# Substitutions in a nanobody designed against a bacterial diphosphokinase

Target, bacterial 2-amino-4-hydroxy-6-hydroxymethyldihydropteridine diphosphokinase: MIILKNNVYLSLGSNIGNSINILNSAIHNLNVNKNCKVNKISSFYDSEPIGFINQKNFVNCAIKIATNLSPIKLLDLLKIIELNHGRKKNKKKNMPRILDIDIIFFNNLIMNSKNLIIPHPEYFKRRFVLEPLLEISSQKKCPNHGIPLINKLNKCKNQKITIINS

Starting nanobody (VHH, 116 residues): QVQLVESGGGLVQPGGRLRLSCAASGFTSDIIRMQWYRQSPGTERELVAAIALATESTDYGDSVKGRFTISRDNAKTTVYLEMNSLKPEDTATYYCSARGPLDNYWGRGTQVTVSS

Modelled complex:
Amino acid sequence: MIILKNNVYLSLGSNIGNSINILNSAIHNLNVNKNCKVNKISSFYDSEPIGFINQKNFVNCAIKIATNLSPIKLLDLLKIIELNHGRKKNKKKNMPRILDIDIIFFNNLIMNSKNLIIPHPEYFKRRFVLEPLLEISSQKKCPNHGIPLINKLNKCKNQKITIINS
Amino acid sequence: QVQLVESGGGLVQPGGRLRLSCAASGFTSDIIRMQWYRQSPGTERELVAAIALATESTDYGDSVKGRFTISRDNAKTTVYLEMNSLKPEDTATYYCSARGPLDNYWGRGTQVTVSS
């Protein structure tokens, strides 16, 4: 029996191809990995892209996983899953993406390294992250500020999203 | 297990109003979203309204925007659908649905008929 002691919140997004199937495939790949278990899946949301006006809306969700992987090893696994769904190595911000998976929270860890920042540095500005996250998160406050996450969500309510029924 | 019981359906004239209720019981603490769907014979179920319980964000089907309002009580185990300016096209069986973190639950439905 493998003990999965770390609780992690991930944000998933896609705006190329059949985005709902792509997110479900990524969630399945995480759940069948021996080092991970998916414990919670948020609603899926349709959101307007940030930056590029000529791209399709994103489909976004949040998930809670349990894992025995370290943050860096989890990042490596997530990059493999993104590549298996056709992600190009061009990582320009807000470009169209087949699959994008971000670590938002890893336990209560605050980490700032060259290759990985936890909590994710932009999560609190993005309704498409906060709305799904708040559906499933036991973490109700920003880890490093103590500010309630609902307060951050209220500041980005002008960002349009809709719940996808699937 | 979660059980959902709808009530408040009935016969109403065009332009009328109704209030549907959905009471959730059982292991309800993990419910993340509650919804109303409707279905007429020979059609697929369509979303009418949804409310995310943690954020109270709401969403509505295009055909009911401005006429229907989803809300919930303070205990977060009952949701309501206030239906105003009812039209014959709103005639359907209305189903309550609850989404948990891994599971979906459905009520048995309540009939709404809009006819003169």

The site on the target comprised a strand and adjoining loop from V38 to S43, a helical surface mixing acidic E131 and E135 with nonpolar L134, I136, I150 and L153, and the C-terminal segment from I161 to S166. In the starting nanobody, CDR3 lay along the strand, CDR2 met the helices, CDR1 reached target S42, S43, E135 and I163, and the framework touched target N165. Numbering is sequential along each chain and follows no antibody scheme.

All structures, and all verdicts on whether binding rose, fell or held steady, came from computation rather than measurement. Each design was made from and compared with the current lead, initially the starting nanobody.

## Design 1: T55V and R99F

Together, T55V and R99F were predicted to weaken binding greatly. In CDR2, T55 had hydrogen-bonded to target E131 while resting against L134, I150 and L153. In CDR3, R99 had hydrogen-bonded to the target backbone at I41 and S42. Neither new side chain can form such bonds, which may explain the result, but the variant could not be placed reliably and the two effects were not separable.

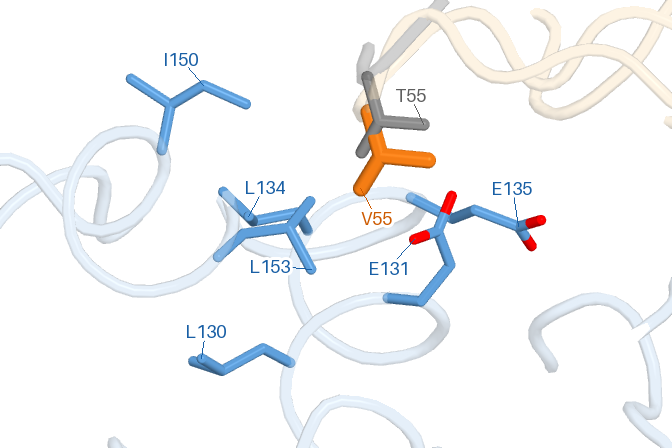
T55V is overlaid on the earlier pose near target E131, L134, I150 and L153, with the old side chain gray, the new one orange and target residues blue. Throughout, dashed lines are the polar contacts of just the one model drawn; only those that persist from model to model count as bonds in the text.

## Design 2: L102I

The calculation disfavored L102I. In CDR3, L102 had lain against target N39 and I41, whereas the variant had no dependable binding geometry. Isoleucine is similarly nonpolar but branches closer to the backbone, so shape probably mattered beside this strand.

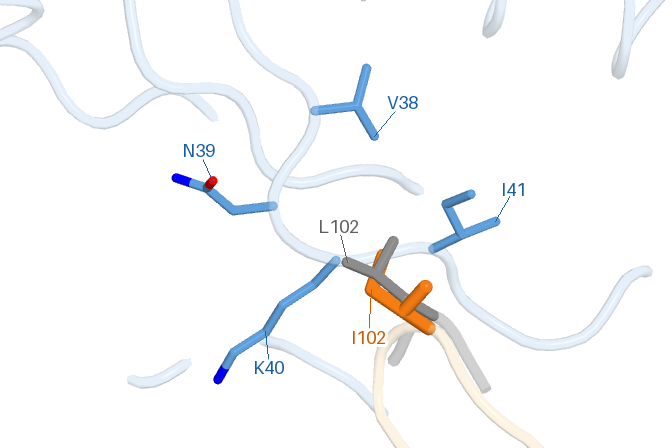
L102I is shown beside target V38, N39, K40 and I41.

## Design 3: A54I and S57N

The CDR2 pair A54I and S57N was expected to hurt. Binder A54 had only grazed target L134 and E135, while S57 had hydrogen-bonded to target E131 and K157. Added bulk or altered hydrogen bonding could have been responsible, but the modelled complex was too uncertain to tell.

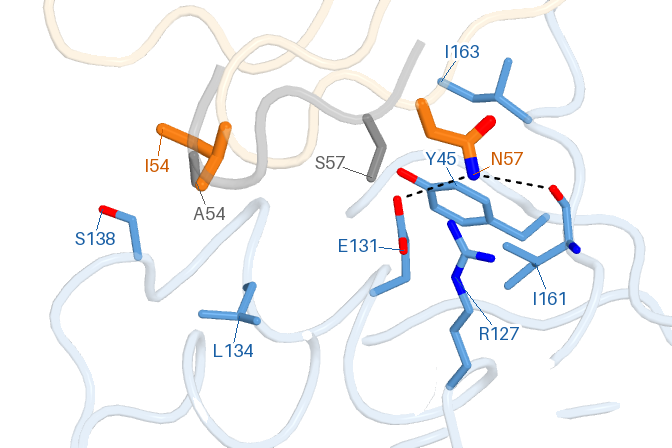
A54I and S57N appear with target R127, E131, L134 and S138.

## Design 4: A52T and R99K

Combining A52T with R99K was predicted to strengthen binding, and this design became the current lead. In CDR2, A52 had just brushed target Y45 and E135, whereas the larger T52 settled against E135. Binder K99 kept the hydrogen bond to the target I41 backbone and touched S42 without bonding to it.

Elsewhere, binder A54 gained contact with target S138, binder R33 lost its hydrogen bond to target S43, and binder T55 parted from target E131. A closer fit at E135 may have outweighed these losses, though neither substitution could be credited alone.

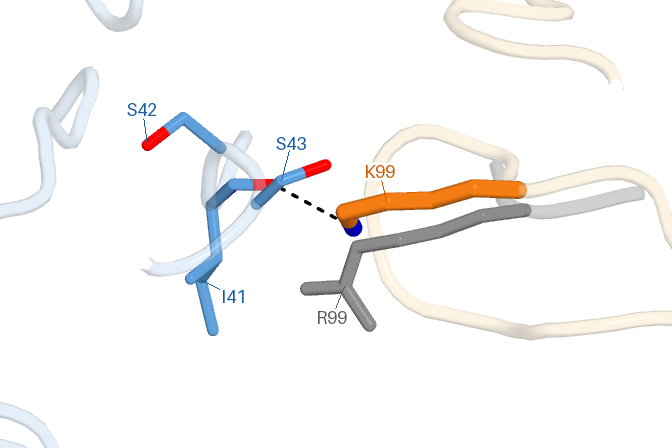
R99K is shown next to target I41, S42 and S43.

## Design 5: K99H

K99H was strongly disfavored by the calculation. The lysine had reached the backbone of target I41, and with histidine no trustworthy pose emerged. As with the earlier phenylalanine, a rigid ring may have been a poor replacement for a long, flexible, positively charged hydrogen-bond donor.

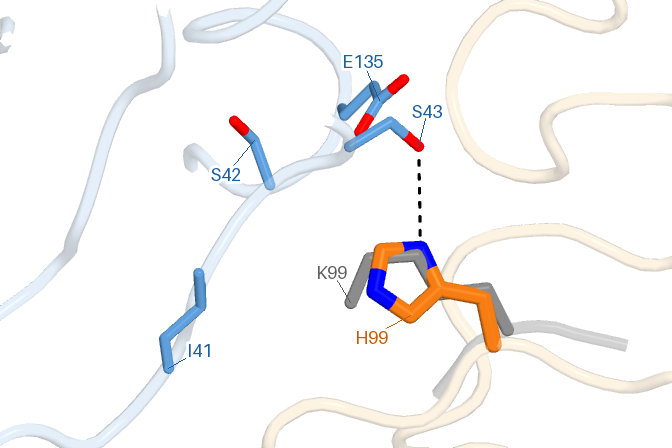
K99H is drawn with target I41, S42, S43 and E135.

## Design 6: I32R

In CDR1, I32R was expected to hurt badly. Binder I32 had leaned on target E135, a seemingly attractive partner for arginine, yet the variant's position on the target was left unresolved. This spot may have needed compact nonpolar contact more than a complementary charge.

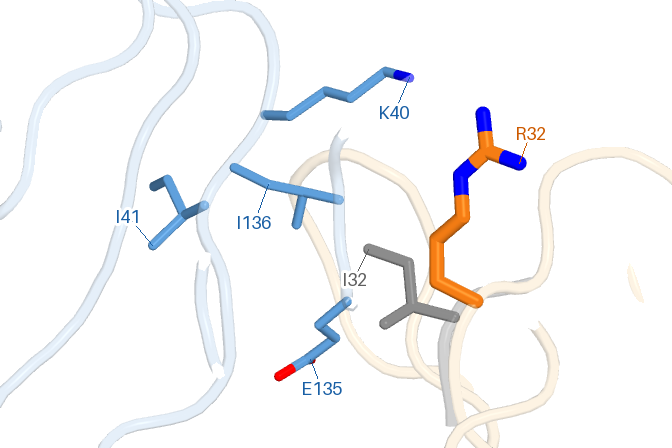
I32R is shown among target K40, I41, E135 and I136.

## Design 7: T55I and L102F

T55I with L102F was predicted to weaken binding sharply. Binder T55 had sat against target L134, I150 and L153, and binder L102 against target N39 and I41. Both replacements added nonpolar bulk, so crowding was plausible, but no reliable structure was available to locate the problem.

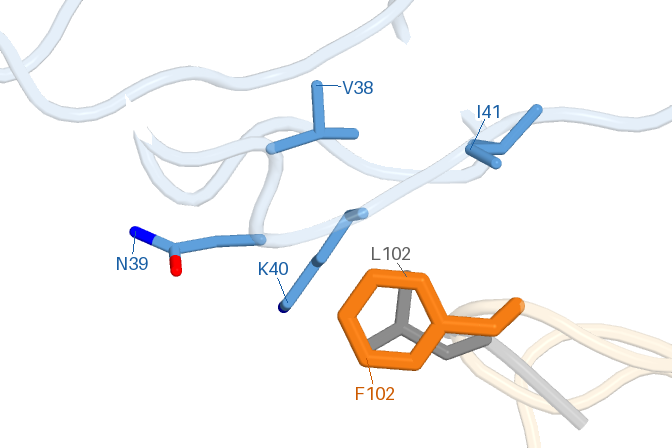
L102F appears beside target V38, N39, K40 and I41.

## Design 8: S57R

The calculation strongly favored S57R, which joined A52T and R99K in the current lead. Serine had offered a hydrogen bond to target E131. Arginine lay along that glutamate, formed a salt bridge with it and hydrogen-bonded to the target backbone at I161.

Its length and charge thus linked the helical surface to the C-terminal segment. This apparently outweighed the nearby positive charge of target R127, as well as the lost contacts of binder A54 with target S138 and binder T55 with target L153.

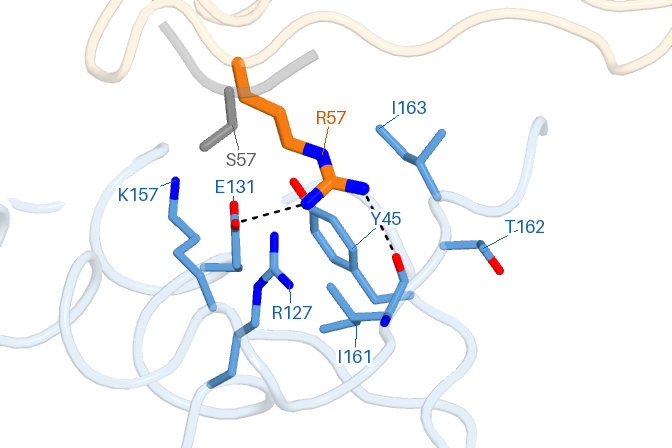
S57R is shown with target R127, E131, K157 and I161.

## Design 9: P101D

P101D in CDR3 was predicted to leave binding essentially unchanged and was not carried forward. Like proline, aspartate touched target K40 and kept a backbone-to-backbone hydrogen bond with I41. Binder D101 and D30 also gained salt bridges to target K40, and binder I32 reached target I136. These additions brought no net benefit, perhaps because stripping water from charged groups and losing proline's rigidity offset them.

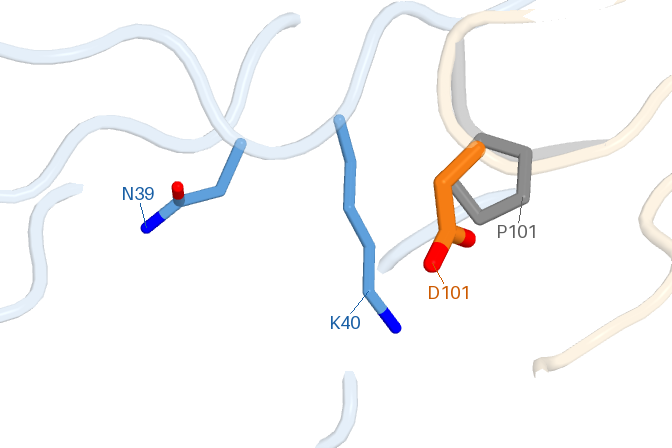
P101D is drawn beside target N39 and K40.

## Design 10: I32R

Retested on the current lead, I32R was expected to hurt. Arginine gave up the contact that isoleucine had made with target E135 and lay close to the positive charge of target K40. Binder T55 regained target L153, but repulsion and lost packing at position 32 probably counted for more.

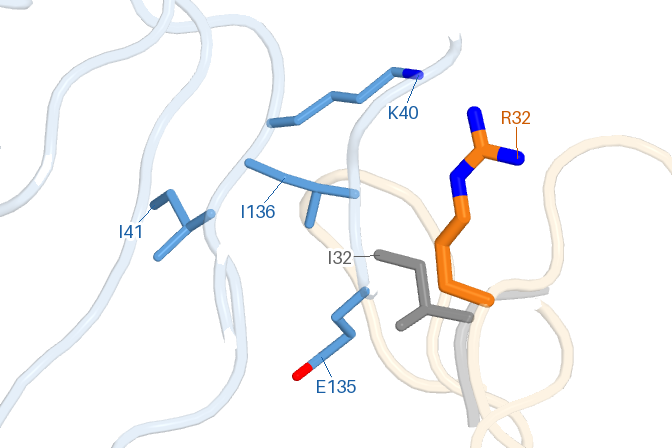
I32R appears with target K40, I41, E135 and I136.

## Design 11: P101L

P101L was predicted to weaken binding substantially. Leucine preserved both the contact with target K40 and the main-chain hydrogen bond with I41, so the contacts did not explain the result. One possibility was that proline held the loop in shape, and that leucine, unlike aspartate, offered nothing to compensate for its removal.

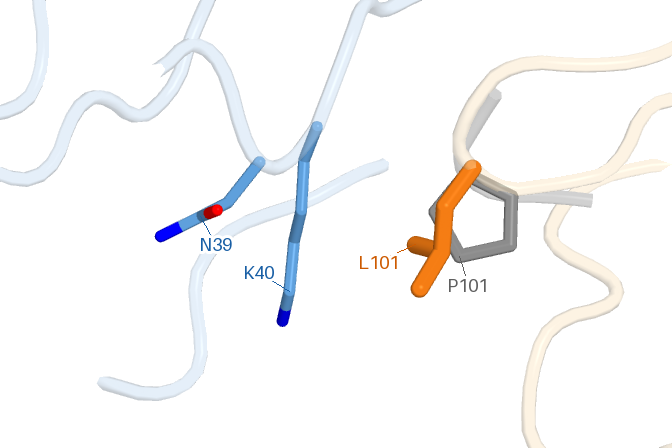
P101L is shown next to target N39 and K40.

## Design 12: I32L

I32L was expected to help and was adopted into the current lead. Whereas isoleucine had rested on target E135, leucine met the nonpolar I136. Binder R33 now contacted target E135, binder K99 formed a salt bridge with that glutamate, and binder L102 extended to target V38. Moving the side-chain branch seemingly paired position 32 with a hydrophobic partner and opened E135 to the binder's basic residues.

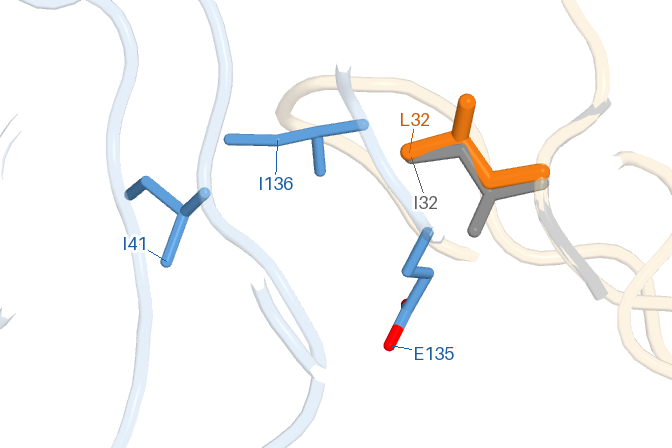
I32L is drawn with target I41, E135 and I136.

## Design 13: D59N and L102F

The pairing of D59N and L102F was heavily disfavored by the calculation. In CDR2, N59 touched target I163 as aspartate had, while binder F102 retained target V38, N39 and I41 but lost K40. Binder R57 packed less closely with target E131 and reached L153 and N154, binder R33 left target E135, and framework Y37 replaced L47 against target N165.

These scattered changes suggested a shifted interface. L102F had now appeared in two strongly disfavored designs, although never alone.

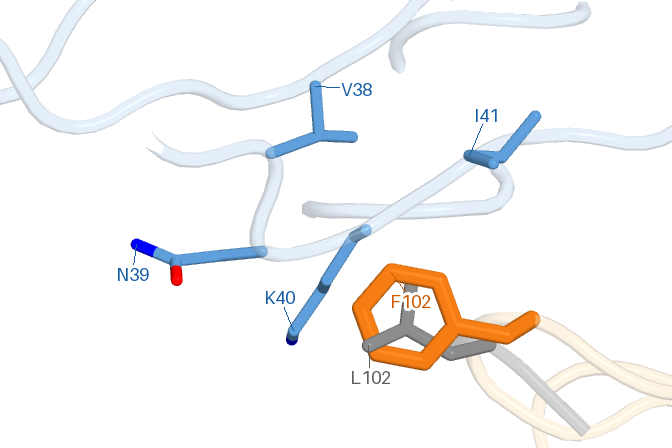
L102F is shown alongside target V38, N39, K40 and I41.

## Design 14: R57Y and P101N

R57Y together with P101N was predicted to weaken binding. Tyrosine still lay against target E131 but lacked the salt bridge and the hydrogen bond to the I161 backbone. Binder N101 kept proline's contacts, while A54 gained target S138 and binder D59 lost target I163. The missing arginine interactions offered a likely explanation, though removing proline could also have contributed.

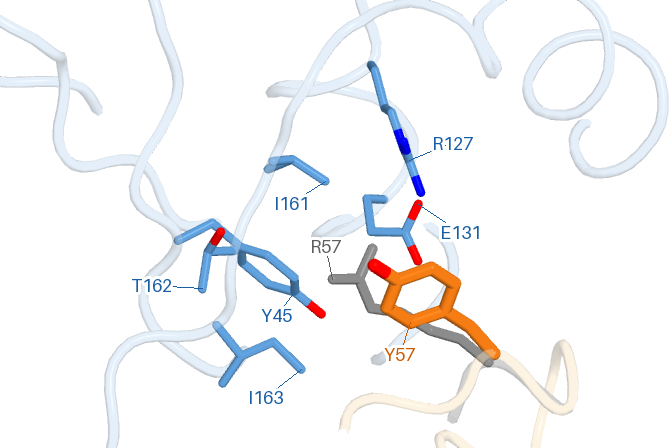
R57Y appears among target R127, E131, I161 and I163.

## Design 15: L32I and L102N

Making L32I and L102N together was expected to hurt severely. The restored I32 touched target E135 and I136, and binder R33 and K99 lost their interactions with E135, reversing gains seen with leucine. Binder N102 hydrogen-bonded to the target N39 backbone but gave up the broad contact from V38 to I41. That polar bond was probably a poor exchange, although the penalty could not be divided between the substitutions.

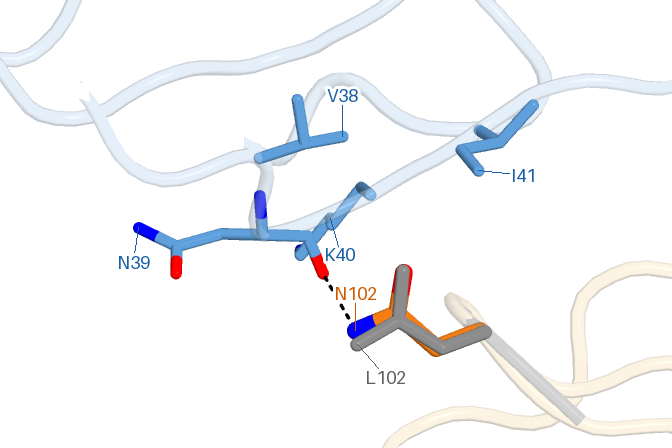
L102N is drawn beside target V38, N39, K40 and I41.

## Design 16: T52P and T55R

The calculation strongly disfavored T52P combined with T55R. Binder P52 lost threonine's contact with target E135 and found no lasting replacement. Binder R55 formed a salt bridge with target E131 but abandoned L134 and I150. Target E135 also lost binder R33 and K99, and target I163 lost binder D59, although framework Y37 gained target N165. Proline may have distorted CDR2, or arginine may have suited the nonpolar patch poorly.

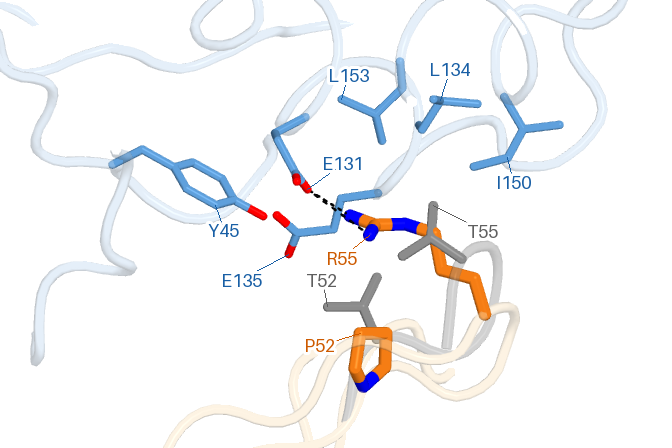
T52P and T55R are shown with target E131, L134, E135 and I150.

## Design 17: A54K and R57H

A54K plus R57H was predicted to weaken binding greatly. Binder K54 hydrogen-bonded to the target S137 backbone, where alanine had made only glancing contact with L134 and E135. Binder H57 hydrogen-bonded to target R127 and touched E131 and I163, but lost arginine's salt bridge and its bond to I161.

Binder T55 and D59 gained hydrogen bonds to target E131 and the I163 backbone, respectively, while framework L47 left target N165. The new bonds apparently could not replace those of arginine, though a cost from K54 remained possible.

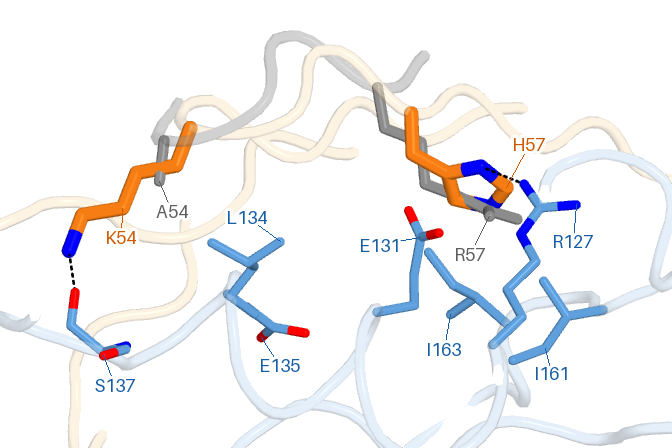
A54K and R57H appear with target R127, E131, S137 and I163.

## Design 18: S29D

S29D in CDR1 was expected neither to help nor to hurt appreciably, and it was not kept. Neither serine nor aspartate made persistent contact with the target, consistent with a position outside the interface. Binder R57 fitted less snugly against target E131 but retained its salt bridge.

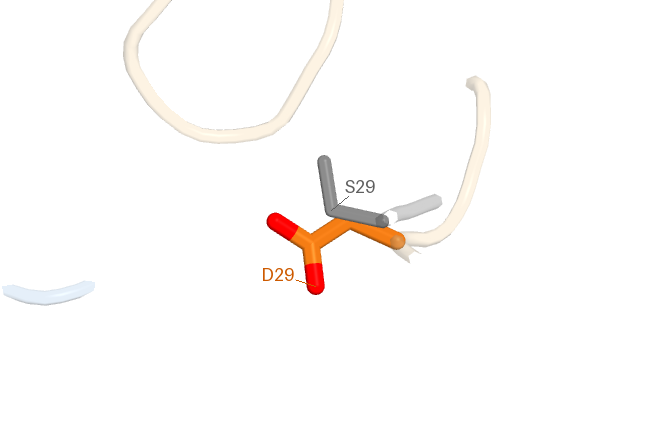
S29D is shown with no target residue near enough to be drawn.

## The final design and the target's preferences

The best design overall was design 12, which carried I32L, A52T, S57R and R99K. It was predicted to bind far more strongly than the starting nanobody, and its interface was modelled with confidence.

Final sequence: QVQLVESGGGLVQPGGRLRLSCAASGFTSDILRMQWYRQSPGTERELVAAITLATERTDYGDSVKGRFTISRDNAKTTVYLEMNSLKPEDTATYYCSAKGPLDNYWGRGTQVTVSS

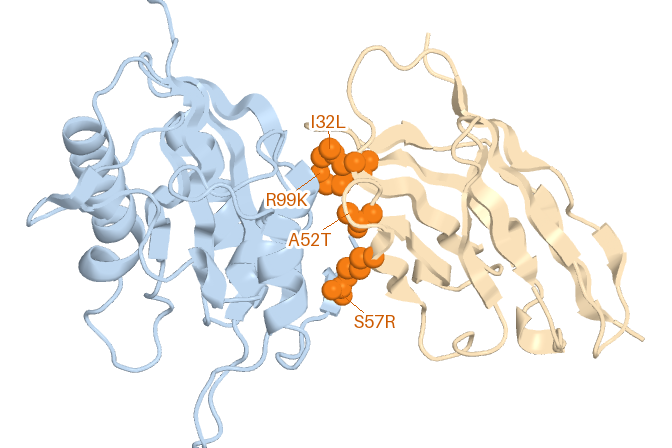
The whole final complex shows the target in pale blue and the binder in pale orange, with side chains that differ from the start as orange spheres.

The predictions favored long, basic side chains facing the target's glutamates. The clearest case was binder R57, which engaged both target E131 and the I161 backbone. Binder K99 similarly joined target E135 to the I41 backbone, with binder R33 and T52 also touching E135, although K99 and T52 were introduced only as a pair.

Around these charges, the calculation preferred modest side chains of particular shape: leucine at binder position 32 against target I136, leucine at 102 along the target strand from V38 to I41, and threonine at 55 against target L134 and I150. Binder position 101 paired with the target I41 backbone and accepted proline or aspartate. Binder D30, D59 and L47 completed the interface at target K40, I163 and N165, respectively.

The predictions argued against arginine at binder position 32, histidine at 99, leucine at 101 and isoleucine at 102. Paired substitutions gave less direct warnings against replacing binder T55 or R57, or placing proline at 52, phenylalanine at 99 or 102, or asparagine at 102. Extra hydrogen bonds and salt bridges were generally not favored when they came at the expense of nonpolar packing or the interactions of R57.